Client: The target is a GFA family protein from Burkholderiales: MTTPSAQGRCYCGAVSVTVSATLGKLSHCHCGQCRRLSGAAFTTWLTAPRDAMALSGAEHLTAFKPTERLERFFCKVCGAHVFTVDERLPTRYGFPAGLFEGVAMEEPKDHYFVSDKAAWFSLPPGARCFGGVSGMEPMGA

The starting minibinder is: GNKEELINQIDDVVFRMLQGAKEDEEIEEIIEEIFEVEEEEEEEGSPEISRRSVRRLSKLIDRLYDKIGNPPIEEIRRFLRELQ

Predicted structure:
């Protein structure tokens, strides 16, 4: 009945996002694109309906297209990755979960593209791991 | 309702499939058909998903499972079977 909302921002605050909908489950992506664009062992993602997003500071966004159909938006002032748009999924935006604070969410257990995992990162106990050629195939921890 | 939960689960799996994945014509075709069903359900406006849409989604999710069988897709298959 009541629509939940979550608020997130880039590091400098020039861009902020309000999502007025139930957030999707968190997951971790270890693919090479996610590692390089974040500079971390993986990116933790959440999704939300596109019509539930309210964006402040859009004039501070810059875009990068790693593929023909994928566009990633960053704050041009501080560099923070704010959201991603994929033409093949027109109903949702993807957000790096680190933008949001104070949001109660279930601990993510699913790790995708584990075949690309950084050698220096150890998977936590209980992780459900997916890899292989597709990045989505079940594999052992 | 059940419609929102089901659509969220499907769209979350689709998001993950599209991360870093190479283009696959059949997968993209299945995804396009999924969105046709979702769009029709949004136009209906009901919080409950129609039985027609459950049957269509079941067939589409079965095709995804045949391409990449994993627990998240299997969970969606079970959800859809319970709604039939």
């Amino acid at each position: 009945m009541t629509t939940p909302s979550a608020q997130g921002r880039c590091y400098c605050g020039a861009v902020s996002v309000t999502v007025s909908a139930t957030l999707g489950k968190l997951s971790h992506c270890h693919c090479g694109q996610c590692r390089r664009l974040s500079g971390a062992a993986f990116t933790t993602w959440l999704t939300a309906p596109r019509d539930a997003m309210a964006l402040s500071g859009a004039e501070h966004l810059t875009a990068f297209k790693p593929t023909e159909r994928l566009e990633r938006f960053f704050c041009k002032v501080c560099g923070a990755h704010v959201f991603t748009v994929d033409e093949r999924l027109p109903t949702r935006y993807g957000f790096p979960a680190g933008l949001f604070e104070g949001v109660a969410m279930e601990e993510p257990k699913d790790h995708y593209f584990v075949s690309d995992k950084a050698a220096w990162f150890s998977l936590p106990p209980g992780a459900r791991c997916f890899g292989g050629v597709s990045g989505m195939e079940p594999m052992g921890a | 309702g059940n419609k929102e939960e089901l659509i969220n689960q499907i769209d979350d799996v689709v998001f993950r499939m599209l991360q870093g994945a190479k283009e696959d014509e059949e997968i993209e075709e299945i995804i396009e058909e999924i969105f046709e069903v979702e769009e029709e359900e949004e136009e209906e406006g009901s919080p409950e998903i129609s039985r027609r849409s459950v049957r269509r989604l079941s067939k589409l999710i079965d095709r995804l499972y045949d391409k990449i069988g994993n627990p998240p897709i299997e969970e969606i298959r079970r959800f859809l079977r319970e709604l039939q």

Consultant: Every effect I describe comes from computationally predicted structures, and none is confirmed by experiment.

Client: What does Glu23Asn/Glu28Asp do to the binder?

Consultant: The modelled interface holds about level, so the starting design remains the current lead. Asn23 gives up a salt bridge to target Arg69, but the shorter Asp28 still pairs with target Arg69 and Arg88. Keeping an acid beside these arginines may be enough.

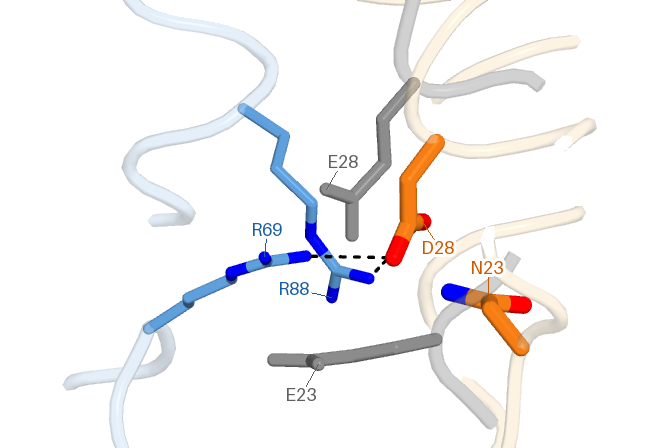
Glu23Asn/Glu28Asp near target Arg69 and Arg88, with old side chains gray, new ones orange and target residues blue. In every panel, a dashed line is a polar contact in that particular model; the text counts only contacts that most of the models share.

Client: And Gly20Asp/Ala21Pro/Glu28Asp?

Consultant: The modelled interface deteriorates. Asp28 again keeps its salt bridges, so suspicion falls on the other swaps. Where glycine only grazed target Phe113, Asp20 leans against it and brings a negative charge near target Asp116. Pro21 meets target Thr67 and may strain the turn after the binder's first helix.

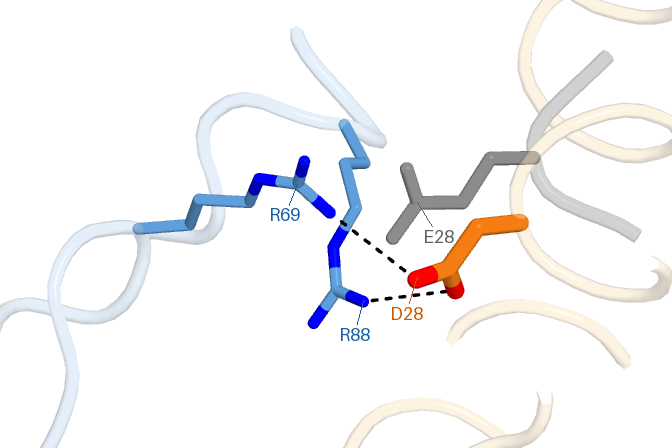
Glu28Asp beside target Arg69 and Arg88.

Client: What about Phe15Tyr/Pro71Leu/Pro72Ala?

Consultant: The modelled interface deteriorates, with no reliable placement of the binder. In the current lead, Phe15 nestles among target Trp45, Thr47, Thr84, Leu89 and Gly94, while both prolines rest on target Phe130. Two separate patches change together, so I can't single out either.

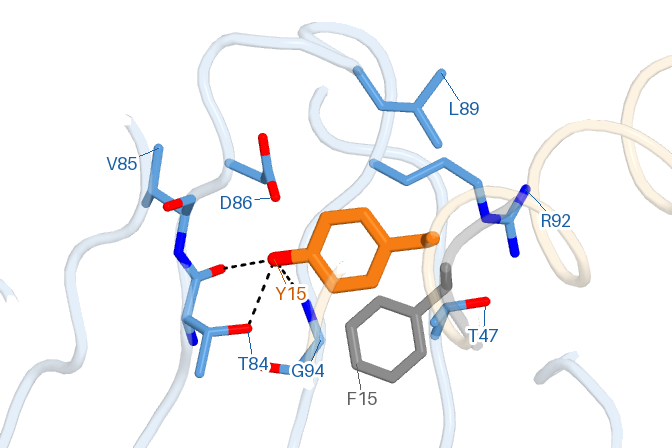
Phe15Tyr among target residues including Thr47, Thr84, Leu89 and Gly94.

Client: How does Gln19Ile fare alone?

Consultant: The modelled interface improves greatly, and this becomes the current lead. Glutamine, in the first helix, lay against target Trp45; isoleucine keeps that contact and adds target Leu70 and Thr84. A branched hydrocarbon probably suits this greasy spot better than a polar amide. Binder Lys22 also gains contact with target Phe113 and a salt bridge to target Asp116.

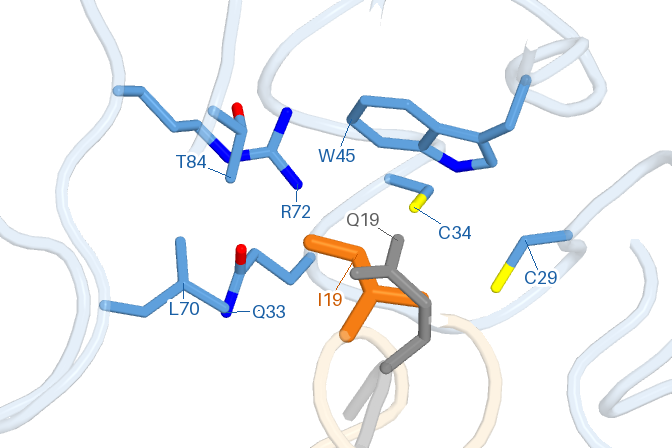
Gln19Ile with target Trp45, Leu70, Thr84 and their neighbours.

Client: Next is Asp12His/Val13Leu/Ile19Leu.

Consultant: Here the modelled interface deteriorates sharply. His12 preserves a hydrogen bond to target Thr47 but loses the salt bridge to target Arg92. Leu19 touches target Cys29 and Trp45 while letting go of target Leu70 and Thr84, which suggests that shape matters as well as greasiness. Position 13 stays peripheral. Either loss could contribute.

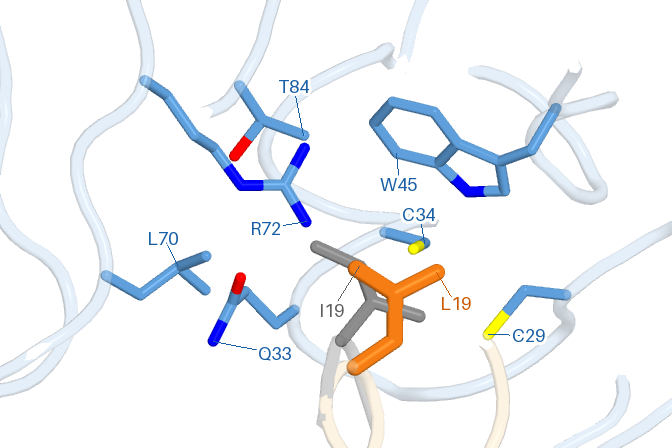
Ile19Leu near target Cys29, Trp45, Leu70 and Thr84.

Client: What happens with Arg16Asn/Leu18Met/Pro72Met?

Consultant: The modelled interface deteriorates badly. Asn16 still hydrogen-bonds to target Ser27, but lacks arginine's bond to the backbone of target Lys25. Met72 comes away from target Phe130, where proline sat. Met18 keeps leucine's partners, target Asp86 and Arg88, making it the less obvious suspect.

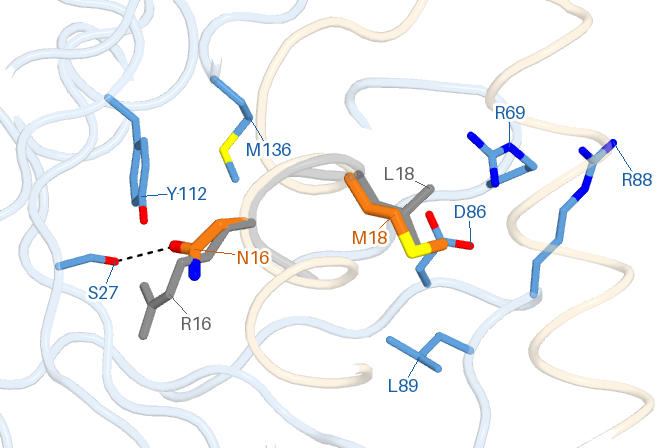
Arg16Asn/Leu18Met with target Ser27, Asp86, Arg88 and Tyr112.

Client: And Leu18Trp/Asn70Ile?

Consultant: The modelled interface deteriorates severely, and the binder's position becomes uncertain. In the current lead, loop residue Asn70 lies against target Phe130 and Pro138 and hydrogen-bonds to the backbone of target Met136, a bond isoleucine's side chain cannot make. Tryptophan may also crowd target Asp86 and Arg88.

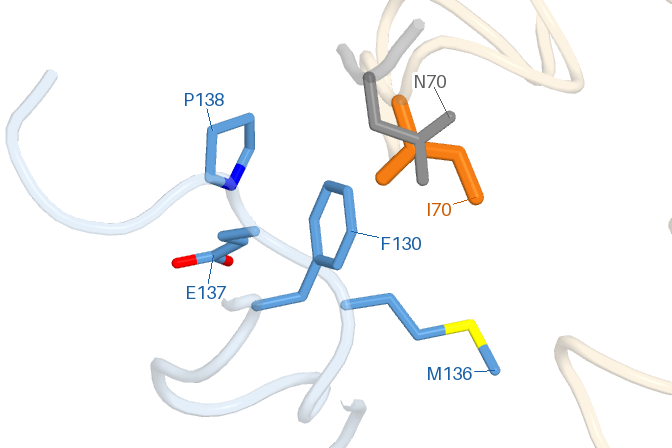
Asn70Ile beside target Phe130, Met136, Glu137 and Pro138.

Client: What comes of Asp12Tyr/Val14Gly/Ile19Thr?

Consultant: A large deterioration of the modelled interface, again without a dependable arrangement to inspect. The swaps remove the acid paired with target Arg92, the valine touching target Leu89 and some of the hydrocarbon facing target Trp45. Glycine could also loosen the first helix.

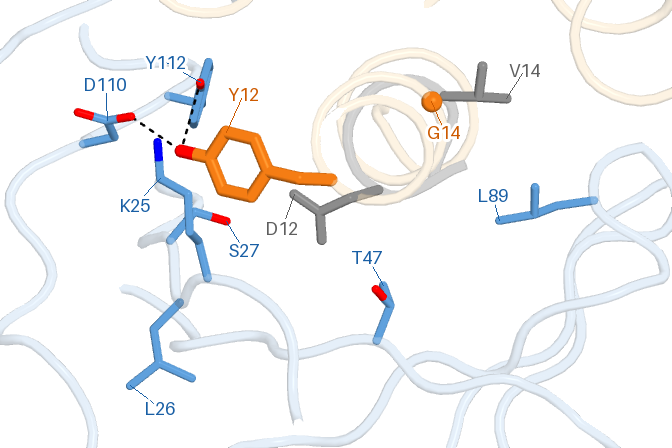
Asp12Tyr/Val14Gly near target Lys25, Thr47 and Leu89.

Client: How about Asn70Val/Pro72Tyr?

Consultant: The modelled interface deteriorates steeply. Val70 still touches target Phe130 but forfeits the hydrogen bond to target Met136 and the contact with target Pro138. Tyr72 leaves target Phe130 for target Lys25 and Tyr112, and hydrogen-bonds to target Asp110. Those additions apparently don't compensate.

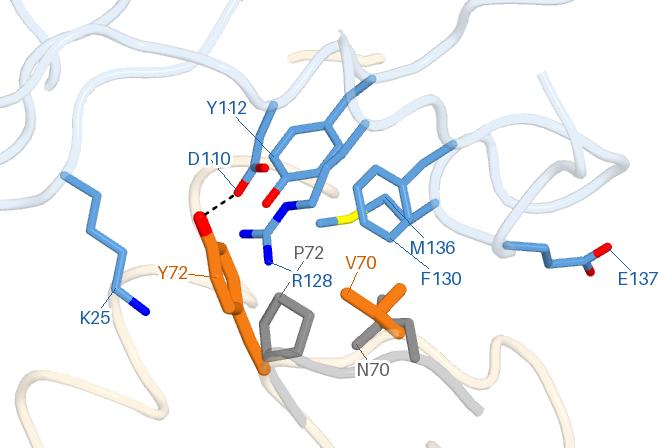
Asn70Val/Pro72Tyr with target Lys25, Asp110, Tyr112, Phe130 and Met136.

Client: What does Gly20Pro/Phe35Val give?

Consultant: The modelled interface deteriorates. Pro20 sits closer to target Cys31 and Phe113 than glycine did, but proline can distort a helix. In the second helix, the small Val35 loses phenylalanine's contacts with target Pro90 and Thr91. Binder Phe15 and Ile19 also slip off target Trp45 and Leu70, respectively.

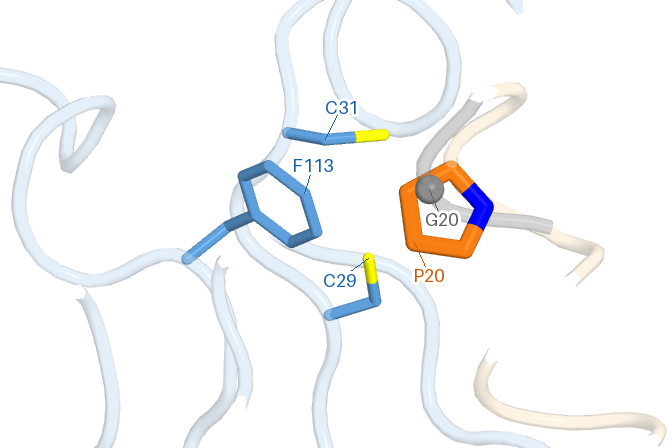
Gly20Pro beside target Cys29, Cys31 and Phe113.

Client: And Phe15Tyr/Arg16Gln?

Consultant: The modelled interface deteriorates heavily. Tyr15 hydrogen-bonds to the backbone of target Thr84 and Gly94, yet loses contact with target Trp45. Gln16 retains the bond to target Ser27 but drops target Lys25 and Tyr112. The blame can't be divided, but extra hydrogen bonds evidently don't guarantee a better fit.

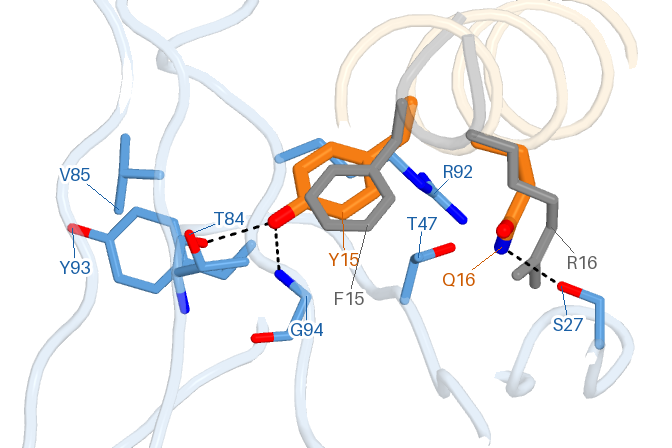
Phe15Tyr/Arg16Gln with target Ser27, Thr47, Thr84 and Gly94.

Client: What about Asn70Ser by itself?

Consultant: That one swap makes the modelled interface deteriorate sharply. Serine keeps the hydrogen bond to the backbone of target Met136 but no longer reaches target Phe130 or Pro138. The bond alone therefore seems insufficient: asparagine probably suits this site because it also fills the space between those rings.

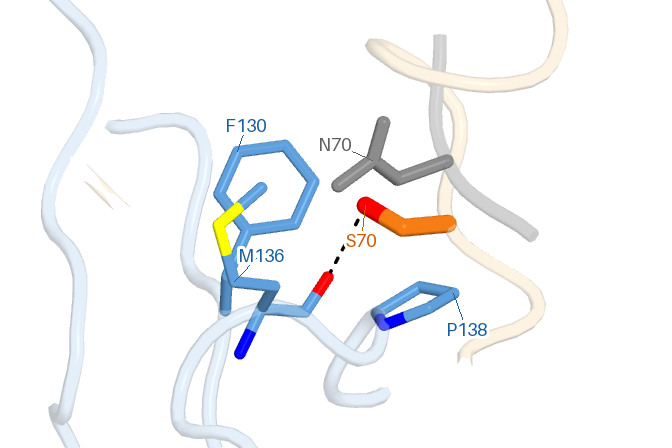
Asn70Ser with target Phe130, Met136 and Pro138.

Client: How does Met17Glu/Glu28Arg/Asn70Leu turn out?

Consultant: The modelled interface deteriorates drastically, leaving no trustworthy view of the new contacts. Each swap is a plausible cause. Glu17 puts a charge where methionine met target Met136, Arg28 replaces the acid facing target Arg69 and Arg88 with a like charge, and Leu70 lacks asparagine's hydrogen-bonding amide.

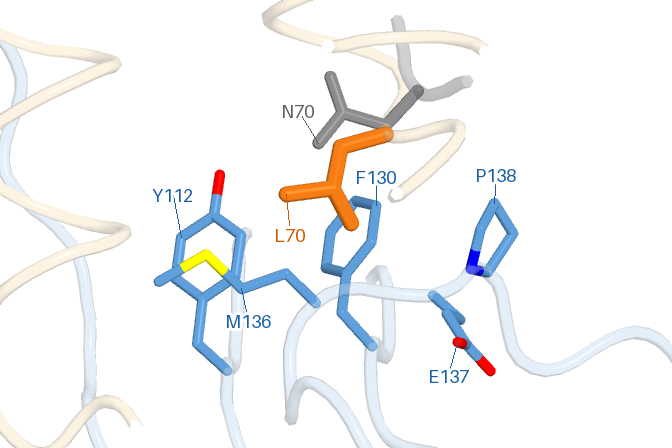
Asn70Leu near target Tyr112, Phe130, Met136 and Pro138.

Client: Next is Val14Ile/Lys22Arg/Phe35Met.

Consultant: The modelled interface improves, and all three swaps enter the current lead. Arg22 keeps lysine's contact with target Phe113 and salt bridge to target Asp116, and adds a hydrogen bond to the backbone of target Val133, plausibly thanks to its broader charged tip. Ile14 stays on target Leu89, and Met35 joins it there, leaving target Pro90 and Thr91. No swap earns the credit individually.

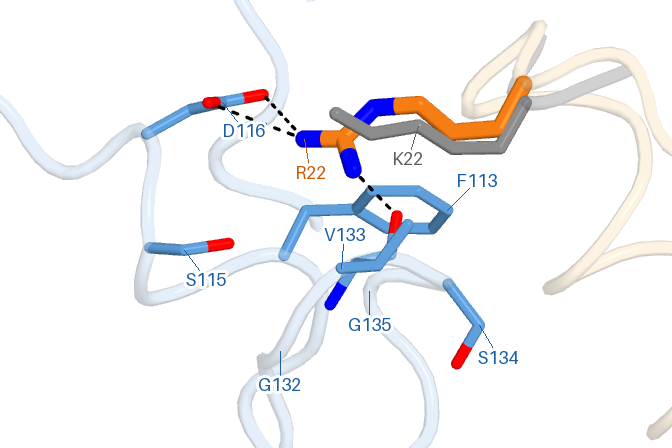
Lys22Arg with target Phe113, Asp116 and Val133.

Client: What of Ile14Val/Arg16Val/Ile19Trp?

Consultant: With these, the modelled interface deteriorates. Val14 still meets target Leu89, but Val16 loses arginine's hydrogen bond to target Tyr112. Trp19 spreads beyond target Trp45 and Leu70 to target Cys34, Arg72 and Phe113, while binder Arg22 loses target Phe113 and Asp116. The large ring may be displacing a useful neighbour.

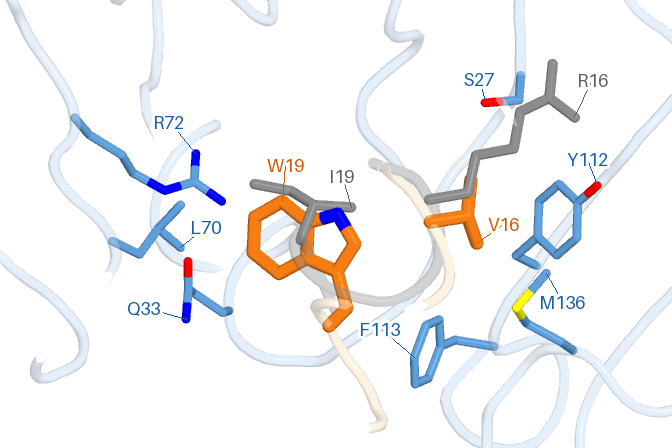
Ile19Trp/Arg16Val near target Leu70, Arg72, Tyr112 and Phe113.

Client: And Leu18Phe alone?

Consultant: The modelled interface deteriorates. Phenylalanine keeps leucine's contacts with target Asp86 and Arg88 and adds target Leu89, but binder Ile19 loses target Leu70, and binder Arg16 changes hydrogen-bond partners. My inference is that the extra bulk nudges the helix out of its preferred seat.

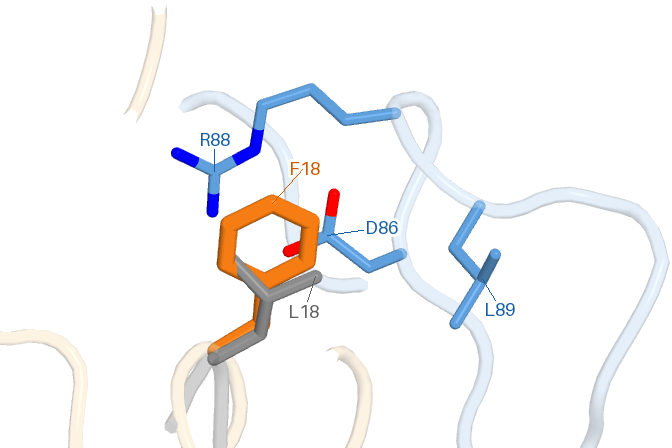
Leu18Phe against target Asp86, Arg88 and Leu89.

Client: What does Asp11Ala/Ile19Leu/Pro71Gly do?

Consultant: The modelled interface deteriorates by a wide margin. Ala11 loses aspartate's hydrogen bond to target Thr91 and its contact with target Leu89. Leu19 again holds target Trp45 without reaching target Leu70, and Gly71 only skims target Phe130, where proline rested. The damage may be shared among these sites.

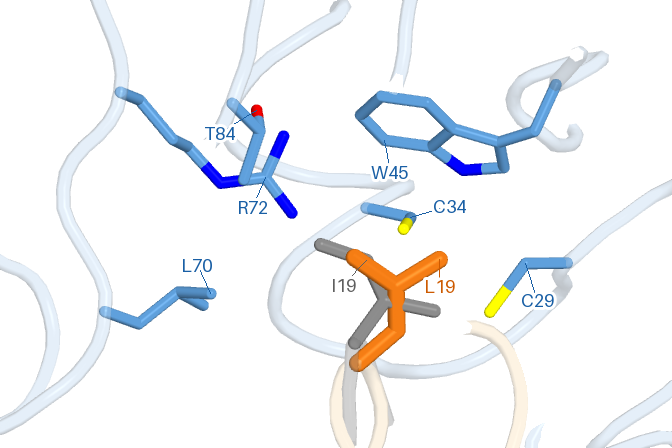
Ile19Leu with target Trp45, Leu70 and their neighbours.

Client: How about Asp12Glu/Ala21Gly?

Consultant: The modelled interface improves, making this candidate the current lead. The longer Glu12 trades aspartate's links to target Thr47 and Arg92 for contact with target Gly24 and a hydrogen bond to the backbone of target Lys25. Binder Arg16 switches its hydrogen bonding from target Tyr112 to target Lys25 and Ser27. Gly21 has no stable target contact, though it may ease the turn. The contacts don't clearly explain the gain.

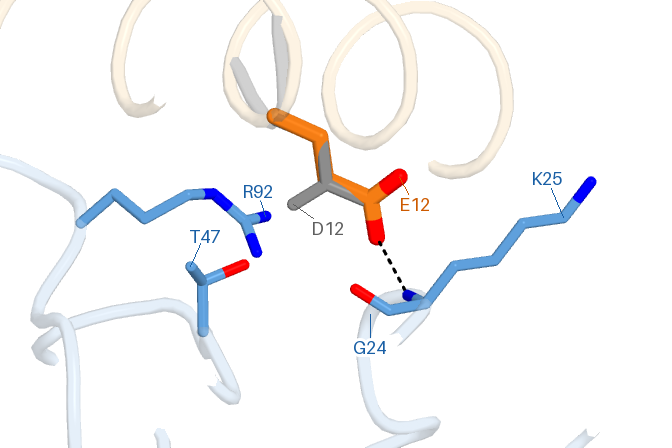
Asp12Glu with target Gly24, Lys25, Thr47 and Arg92.

Client: And Asn8Tyr/Ile31Trp/Gly69Phe?

Consultant: The modelled interface deteriorates greatly. Tyr8 lies against target Gly24 and Arg92 but loses asparagine's hydrogen bond to that arginine. Trp31 presses on target Arg88, which isoleucine only brushed, and Phe69 stays marginal. Binder Glu12 and Arg16 both lose their bonds to target Lys25, perhaps because the added rings shift the binder.

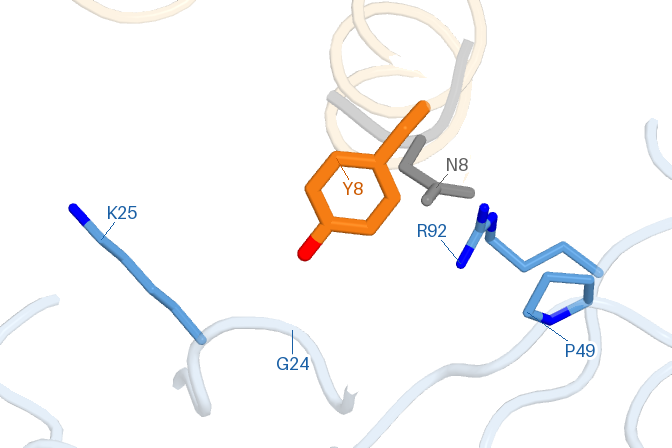
Asn8Tyr near target Gly24, Lys25, Pro49 and Arg92.

Client: Which design comes out best overall?

Consultant: The one carrying Asp12Glu/Val14Ile/Gln19Ile/Ala21Gly/Lys22Arg/Phe35Met. Its modelled interface is confidently predicted and improves greatly on the start.

Its sequence is: GNKEELINQIDEVIFRMLIGGREDEEIEEIIEEIMEVEEEEEEEGSPEISRRSVRRLSKLIDRLYDKIGNPPIEEIRRFLRELQ

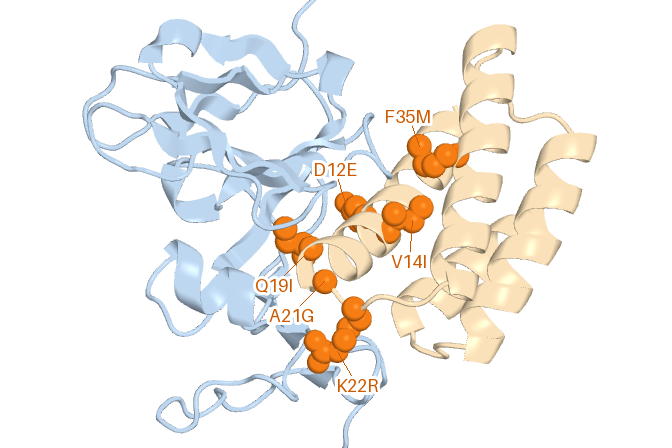
The whole final complex, with the target pale blue, the binder pale orange and side chains that differ from the start as orange spheres.

Client: So what does this target want from a binder?

Consultant: The predictions favor a snug hydrophobic face on the first helix: Phe15 against target Trp45 and Thr47, Ile19 against target Trp45 and Leu70, and Leu18 beside target Asp86 and Arg88. They also favor Asn70, bonding to target Met136 while touching target Phe130 and Pro138, with Pro71 and Pro72 alongside. The evidence is cleanest for positions 18, 19 and 70, where single swaps isolate the effect.

Around that core, the favored design has Arg16 reaching target Lys25 and Ser27, Arg22 pairing with target Asp116, and an acid at 28 facing target Arg69 and Arg88. Asn8 and Glu12 add hydrogen bonds, while Ile14 and Met35 cover target Leu89.

The predictions argue against glutamine at 19, an aromatic ring at 18 and serine at 70. More tentatively, since these swaps come in groups, avoid tyrosine at 15, shorter side chains at 16, leucine or tryptophan at 19, hydrophobic residues at 70 and proline at 20 or 21. Added bulk tends not to pay when it costs a neighbouring residue its contacts.